Engineer: The target is the bacterial putative nuclease YhcG, with this sequence: MQLNQSIISDIKSIIVQSKDKTIRAVDHQRTLMYWHIGKRIFEEEQEGKDRADYGKYLIKYLSEQLQPEFGSGFSKKQLNWYRQFFRTFPIVSALRTQ

The starting design is an 88-residue minibinder: NPPPPTLDQVIAFTKKVIRKGATWMTFMQIGIFLKLALQNSGDDERDGRFMSKAFAIVGAAADANFAGDTAEVKKLLRKLIKLIRAFQ

The predicted pose of the binder on its target:
């Protein structure tokens, strides 16, 4: 029986492809999470839109409540970014609910 | 968690999107990958100007895709690649 580089190459390819699939699945779910967080922040701002600076106070409050438990991904800077992220892609959300 | 993407990897992903076709998810992923690629940069003002321009392009591409304008999507994503290269 001759062992050759073909089986080693095949096994390496399987390992790499499985890792890539796992990474893509994580990226997909992280994308959805950030978008939904941004959507929820935007919706809350619409509820308080008649008050000046409501969005600023909301972001500060959310960071104070979430960052101790969930870390630096929930700083004011990151929460502002999630809101902007949703605002950039709101049309696709309407299509998905259809 | 996987390591953050490099800007070269964002370019490669964007080229793949042009070749294989764009979806709502792919536009959002480009935005996130750009954000993550720059998360450790020490030049917040320069990064902010770049990200503002980049998000405008990606958002316009998403709008064009919703309108069914595939040619405009490709044009805008190529414009994004040029912007990323110029930023590097």
């Amino acid at each position: 029986m001759q062992l050759n580089q073909s089986i080693i190459s095949d096994i390496k390819s399987i390992i790499v492809q499985s890792k890539d699939k796992t990474i893509r699945a994580v990226d997909h779910q992280r994308t959805l999470m950030y978008w939904h967080i941004g959507k929820r922040i935007f919706e809350e701002e619409q509820e308080g839109k008649d008050r000046a600076d409501y969005g600023k106070y909301l972001i500060k409050y959310l960071s104070e409540q979430l960052q101790p438990e969930f870390g630096s991904g929930f700083s004011k800077k990151q929460l502002n970014w999630y809101r902007q992220f949703f605002r950039t892609f709101p049309i696709v959300s309407a299509l998905r609910t259809q | 968690n996987p390591p953050p993407p490099t800007l070269d990897q964002v370019i490669a992903f964007t080229k793949k999107v042009i070749r294989k076709g764009a979806t709502w998810m792919t536009f959002m992923q480009i935005g996130i990958f750009l954000k993550l690629a720059l998360q450790n940069s020490g030049d917040d003002e320069r990064d902010g100007r770049f990200m503002s321009k980049a998000f405008a392009i990606v958002g316009a591409a998403a709008d064009a895709n919703f309108a069914g304008d595939t040619a405009e999507v490709k044009k805008l994503l190529r414009k994004l690649i040029k912007l990323i290269r110029a930023f590097q």

What does the site look like?

Analyst: The structures and binding effects described here are all computed, and none is measured. The site is mostly helical and rich in aromatic side chains, including target Tyr34, Trp35, Trp81, Phe85 and Phe89, with polar residues such as Asp27, Lys77 and Gln78 nearby. The binder meets it with its second helix, which carries Trp24, Met28 and Ile32, and its third, which carries Asp44 and Phe55. Each trial is compared with the current lead, initially the starting design.

Engineer: The first edit is F27W, in the second helix, where binder Phe27 rests against target Phe89. What does the larger ring do?

Analyst: It brings a predicted loss, and the variant cannot be placed reliably on the target. With no new contacts to read, the reason is a guess: tryptophan may be too bulky for the space beside target Phe89.

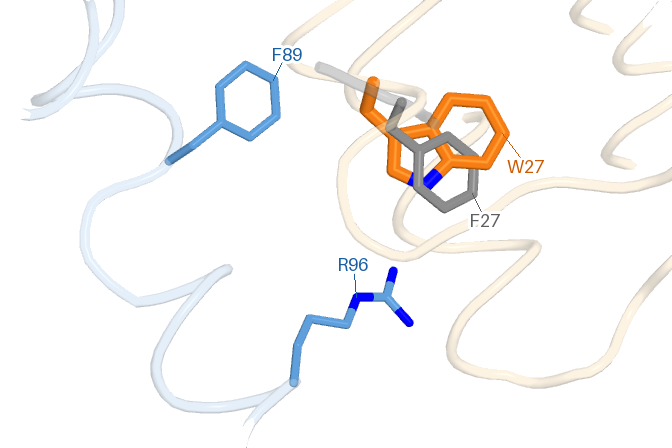
F27W is shown near target Phe89 and Arg96, with the old side chain in gray, the new one in orange and target residues in blue. Each close-up shows one of several predicted models, with close polar atoms joined by dashes; only those that persist from model to model count as bonds in the text.

Engineer: What about G31K? Binder Gly31, on the same helix, only grazes target Trp81.

Analyst: That is computed to be unfavorable, and the binding arrangement becomes uncertain. Having no side chain probably lets glycine sit close to the aromatic surface, where lysine would need both room and water for its charge. The starting design remains the current lead.

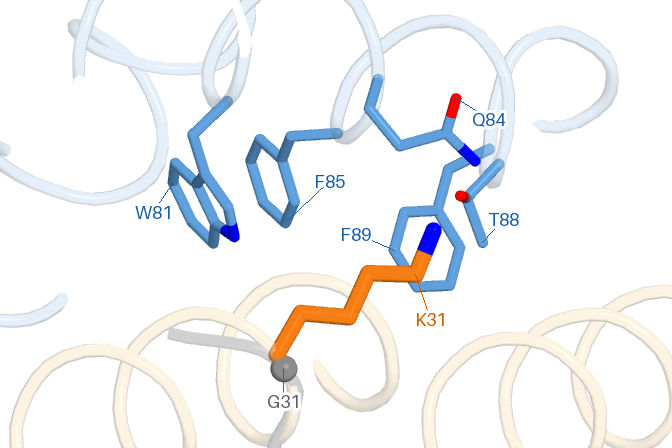
G31K is laid onto the earlier design's pose, near target Trp81, Phe85 and Phe89.

Engineer: Binder Lys35 hydrogen-bonds to target Gln78 and lies against Trp81. How does K35M fare?

Analyst: It gives a large predicted gain and becomes the current lead. Met35 nestles among target Trp81, Tyr82 and Phe85, with a backbone hydrogen bond to Gln78. Binder Leu36 now reaches target Tyr34, while binder Leu38 meets target Trp81 and makes a backbone hydrogen bond to Lys77. Methionine is long and flexible like lysine but uncharged, so it can probably enter this aromatic pocket without the cost of burying a charge.

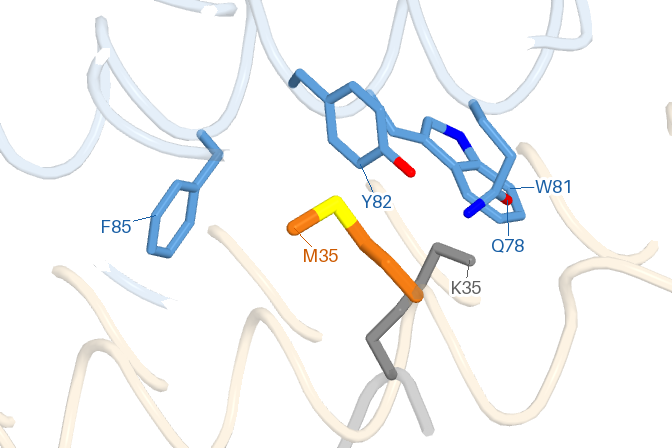
K35M is shown with target Gln78, Trp81, Tyr82 and Phe85.

Engineer: In the third helix, binder Gly48 has only glancing contact with target Trp81. What happens with G48Y?

Analyst: Predicted binding is about the same, so glycine stays. Tyr48 lies against target Lys77 and Trp81, but binder Ser41 loses its backbone hydrogen bond to that lysine. The two changes may offset each other.

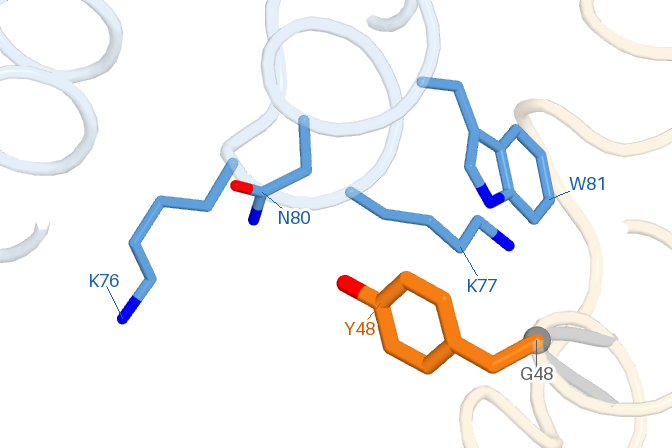
G48Y is shown beside target Lys77 and Trp81.

Engineer: And D47Y? Binder Asp47 forms a salt bridge with target Lys77 and touches Trp81.

Analyst: The edit is computed to be neutral and is not kept. Tyr47 still touches target Trp81, but the salt bridges from binder positions 44 and 47 both disappear. New contacts may compensate: binder Ser41 and Asp43 engage target Lys77, and binder Gln39 meets target Gly73.

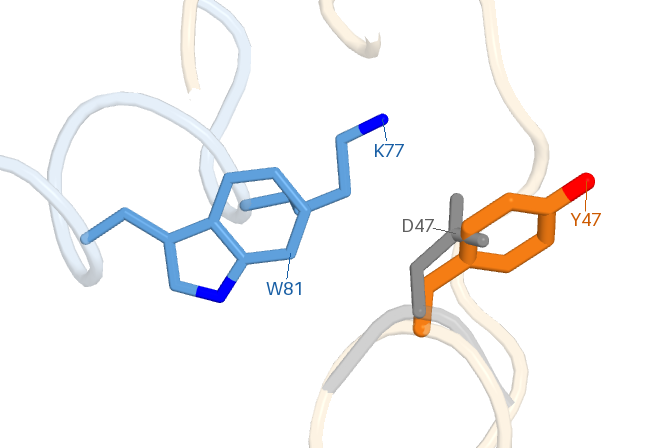
D47Y is shown with target Lys77 and Trp81.

Engineer: Binder Met35 sits among target Trp81, Tyr82 and Phe85, with its backbone bond to Gln78. What does M35Y do among those rings?

Analyst: The result is a large predicted loss, with no dependable placement of the binder, so Met35 stays. A rigid ring with a polar hydroxyl probably cannot fit where a slender chain bends into place. An aromatic pocket need not welcome another aromatic.

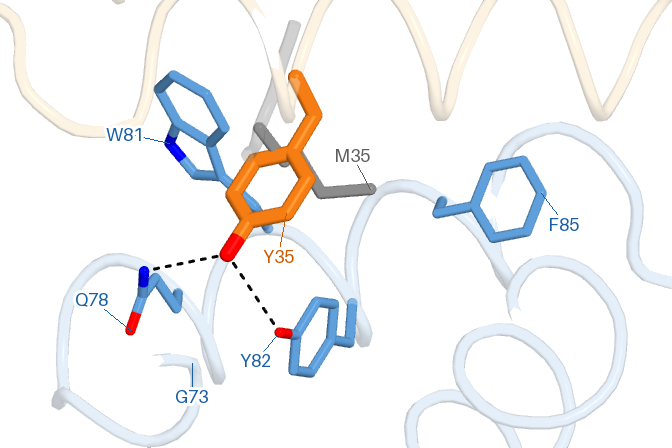
M35Y is shown with target Gln78, Trp81, Tyr82 and Phe85.

Engineer: I32V removes one carbon from binder Ile32, which contacts target Thr31, Tyr34 and Phe85. Does that register?

Analyst: It is computed to be favorable, and Val32 joins Met35 in the current lead. Valine touches the same target residues. Elsewhere, binder Gln29 and Val58 lose contact with target Thr31 and Phe89 respectively, and binder Gln39 loses a hydrogen bond to target Ser72. The contacts do not explain the gain, though a smaller side chain may let the helix sit more comfortably.

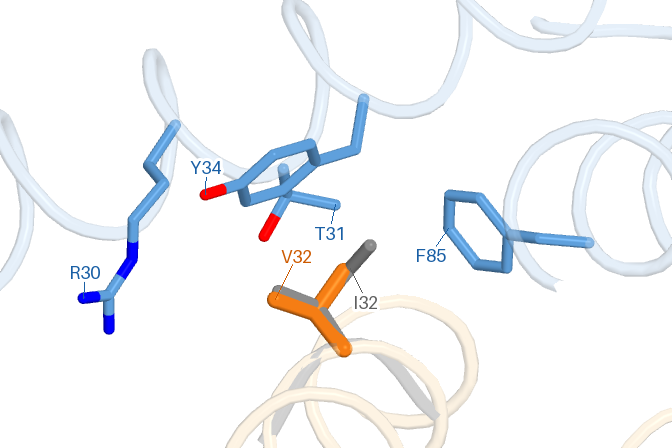
I32V is shown with target Thr31, Tyr34 and Phe85.

Engineer: Back at binder Gly48, which just brushes target Trp81, what comes of G48N?

Analyst: There is no appreciable predicted change, and the current lead stands. Asn48 hydrogen-bonds to target Trp81, binder Phe55 gains contact with that same residue, and binder Val58 regains target Phe89. Since neither tyrosine nor asparagine helps, added contacts at this position seem to be worth little.

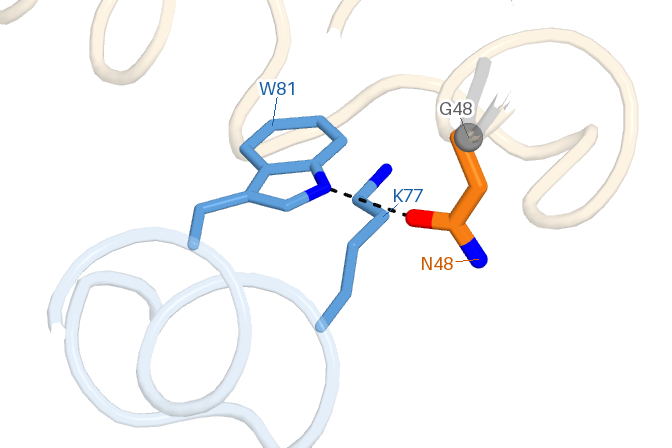
G48N is shown near target Lys77 and Trp81.

Engineer: The next trial is F27L/V32A/V58L/F66K. Binder Phe27 leans on target Phe89, which binder Val58 hardly reaches. Binder Val32 touches target Thr31, Tyr34 and Phe85, and binder Phe66 touches target Arg96. How does the set do?

Analyst: It yields a predicted gain, and all four edits pass into the current lead. Leu27 and Leu58 both contact target Phe89, Ala32 keeps target Thr31 and Tyr34, and Lys66 has no lasting partner. Among other shifts, binder Trp24 gains target Ile91 and binder Met35 gains target Tyr34, which binder Leu36 lets go. The leucines may fit better around target Phe89, or alanine may ease the helix closer, but no single edit can take the credit.

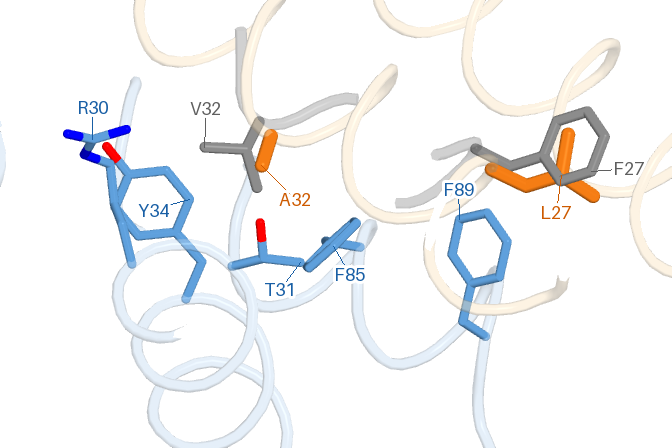
V32A and F27L are shown with target Thr31, Tyr34, Phe85 and Phe89.

Engineer: What about F33L/M35V/L36Q/K66N? Binder Phe33 touches target Asp27, binder Met35 fills the aromatic pocket, binder Leu36 meets target Arg30, and binder Lys66 is unengaged.

Analyst: Together they are computed to be unfavorable, and none is kept. Val35 retains target Tyr34, Trp81 and Tyr82 but loses Phe85 and the bond to Gln78. Gln36 hydrogen-bonds to target Arg30 and touches Tyr34, while Leu33 and Asn66 make no consistent contact. Binder Gln39 and Asn40 also lose contacts with target Ser72. Valine may be too short for the pocket, although this trial does not isolate it.

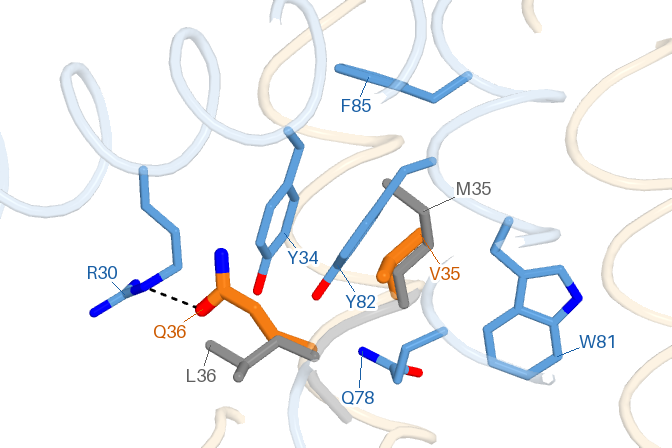
M35V and L36Q are shown with target Arg30, Tyr34, Trp81, Tyr82 and Phe85.

Engineer: Now take M28R/N40R/L58K/K66R. Binder Met28 lies against target Thr31, Trp35, Phe85 and Phe89. Binder Asn40 hydrogen-bonds to target Ser72, binder Leu58 touches target Phe89, and binder Lys66 remains free. What follows?

Analyst: A large predicted loss follows, leaving the current lead in place. No trustworthy arrangement of the complex emerges. The likeliest cause is that positions 28 and 58 now press charges into a hydrophobic patch, but the four effects cannot be separated.

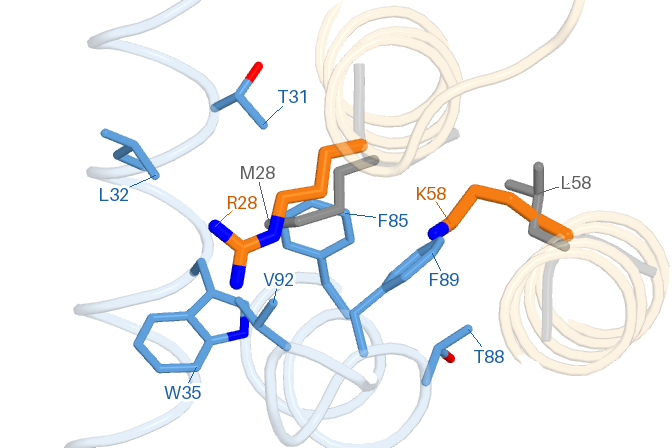
M28R and L58K are laid onto the earlier design's pose, near target Thr31, Trp35, Phe85 and Phe89.

Engineer: M28L/L38Y/G48I/L58W changes the same Met28 and Leu58 around target Phe89. It also replaces binder Leu38, which touches target Trp81 and has a backbone bond to Lys77, and binder Gly48, which skims target Trp81. How does it compare?

Analyst: It is computed to be strongly unfavorable and is dropped. Leu28 holds target Phe85 and Phe89 but loses Thr31 and Trp35. Tyr38 keeps the old contacts, Ile48 finds no stable partner, and Trp58 spreads over target Phe85, Thr88 and Phe89. Binder Gln39 comes away from target Ser72 and Gly73. Hydrophobicity alone seems insufficient: leucine may lack methionine's reach, or the bulkier residues may displace the binder.

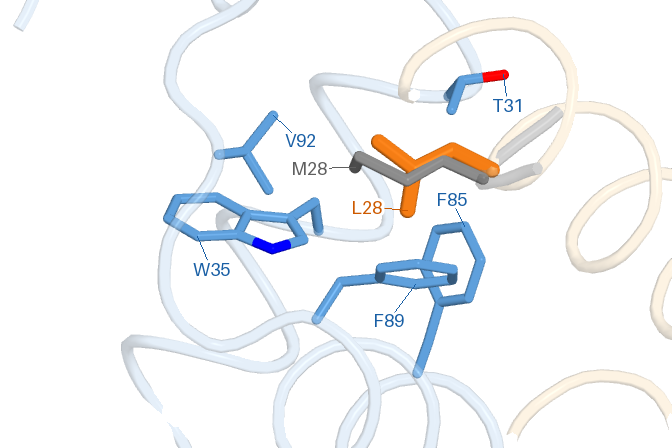
M28L is shown with target Thr31, Trp35, Phe85 and Phe89.

Engineer: In the binder's loop, Gln39 hydrogen-bonds to target Ser72 and also touches Gly73 and Gln78. What does Q39E change?

Analyst: Predicted binding stays level, so Gln39 remains. Glutamate preserves those contacts and adds a hydrogen bond to the backbone of target Gly73. The cost of drawing a charge partly out of water may cancel that benefit.

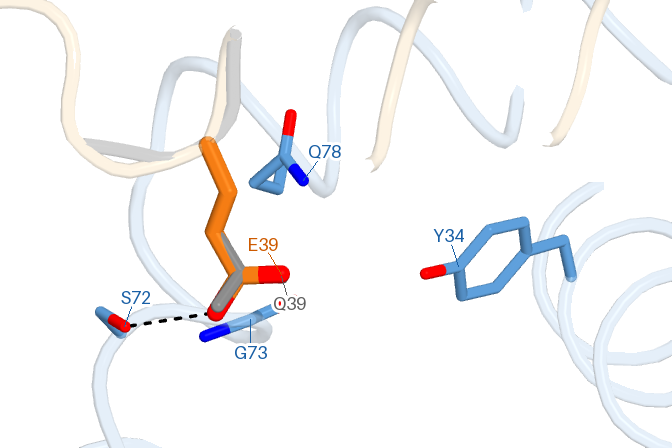
Q39E is shown with target Ser72, Gly73 and Gln78.

Engineer: And L36F, where binder Leu36 rests on target Arg30?

Analyst: That comes out neutral in the predictions and is not carried forward. Phe36 rests on the same arginine, and binder Pro2 picks up target Val26. The position probably has room for a ring but little extra surface to bury.

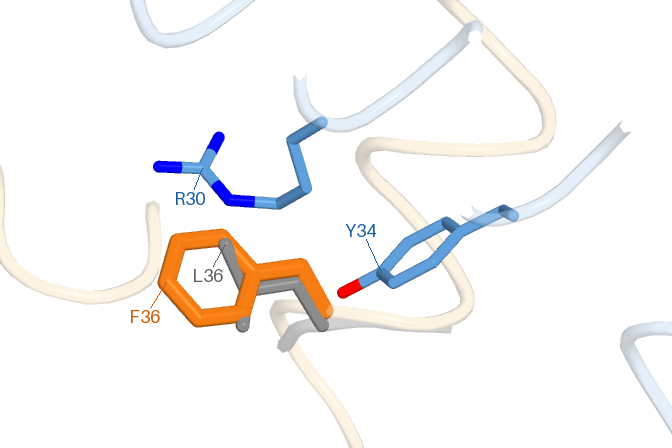
L36F is shown beside target Arg30 and Tyr34.

Engineer: Binder Gln29 touches target Thr31. How does Q29K turn out?

Analyst: There is neither a predicted gain nor a loss, and glutamine stays. Lys29 touches target His28 as well as Thr31, but forms no salt bridge with Asp27. Its charged tip may simply remain in water.

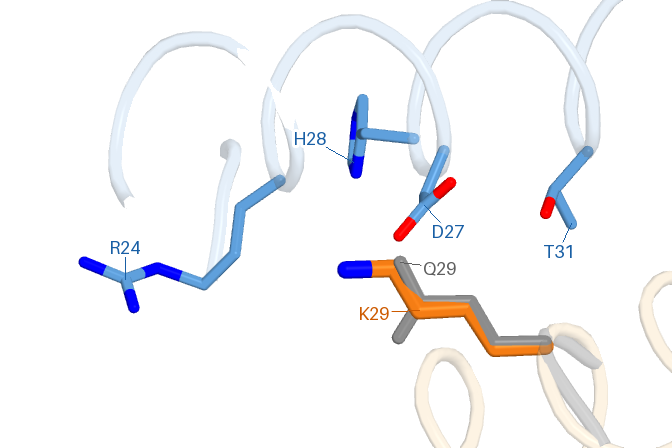
Q29K is shown with target Asp27, His28 and Thr31.

Engineer: Binder Asp44 lies against target Lys77 and forms a salt bridge with it. What is the effect of D44N?

Analyst: Computed binding is essentially unchanged, as is the current lead. Asn44 keeps the contact and replaces the salt bridge with a hydrogen bond. A neutral polar partner seems sufficient, perhaps because binder Asp47 still supplies a negative charge.

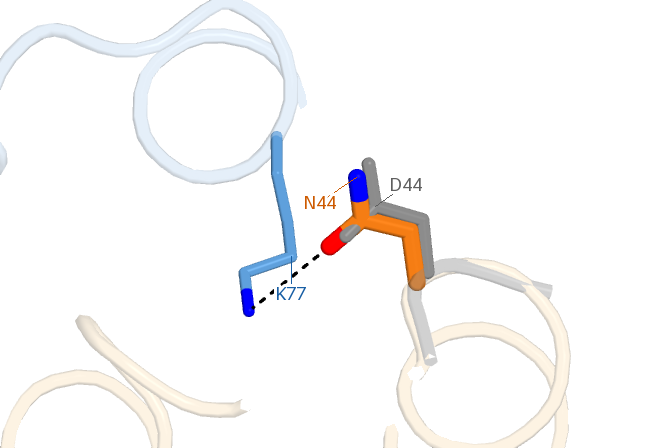
D44N is shown with target Lys77.

Engineer: What about F33H/M35L/D44W/D47Q? Binder Phe33 touches target Asp27, and binder Met35 contacts target Tyr34, Gln78, Trp81, Tyr82 and Phe85. Both binder aspartates pair with target Lys77, and Asp47 also touches target Trp81.

Analyst: The combination gives a predicted loss and is set aside. His33 hydrogen-bonds to target Asp27, Gln47 does so to target Lys77, and Trp44 lies along target Lys76 and Lys77. However, both salt bridges are gone, Leu35 misses target Tyr34, and binder Gln39 leaves target Ser72 and Gly73. D47Y loses the same bridges at no predicted cost, so a poorer fit at position 35 or in the loop is plausible, though unproven.

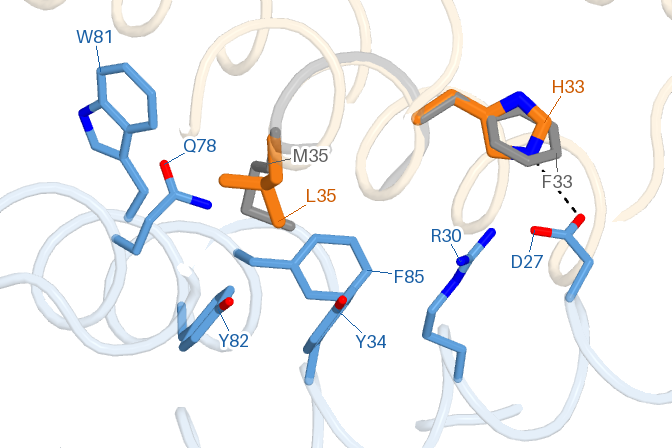
M35L and F33H are shown with target Asp27, Tyr34, Trp81, Tyr82 and Phe85.

Engineer: Which design ranks best overall?

Analyst: It is the current lead, carrying F27L/I32A/K35M/V58L/F66K relative to the start, with position 32 passing through valine. It shows a large predicted gain over the start, and its interface is modelled with confidence.

Its sequence is: NPPPPTLDQVIAFTKKVIRKGATWMTLMQIGAFLMLALQNSGDDERDGRFMSKAFAILGAAADANKAGDTAEVKKLLRKLIKLIRAFQ

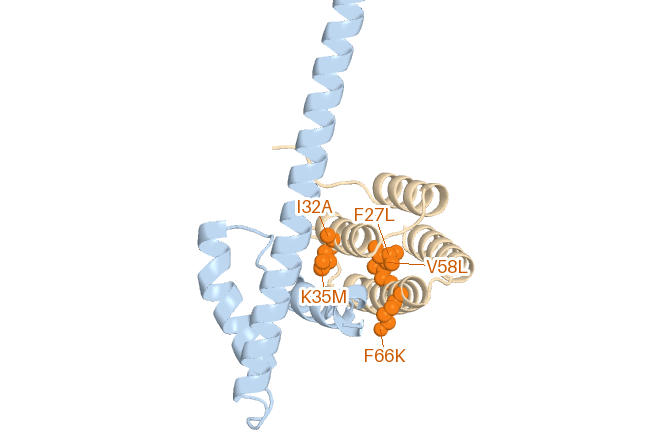
The whole final complex is shown with the target in pale blue, the binder in pale orange and the side chains that differ from the start as orange spheres.

Engineer: So what does this target want from a binder?

Analyst: The predictions favor flexible, uncharged side chains fitted closely to its aromatic surface. The clearest case is binder Met35, among target Tyr34, Trp81, Tyr82 and Phe85. Binder Met28 appears to play a similar part across target Thr31, Trp35, Phe85 and Phe89, although it changes only alongside other edits. Between the methionines, small residues are favored: glycine at 31, and valine or, within a combined edit, alanine at 32. Binder Trp24, Leu27, Leu58 and Ala62 surround target Phe89, while binder Phe55 covers target Trp81 and Phe85.

The margins look more tolerant. Polar binder residues meet target Ser72 and Lys77, and the single edits at binder positions 29, 36, 39, 44, 47 and 48 leave predicted binding much the same, even when they add contacts. The predictions argue against lysine at 31 or 35, tryptophan at 27 and tyrosine at 35. With less certainty, they also argue against charges at 28 and 58, and against replacing either methionine with a shorter, branched side chain.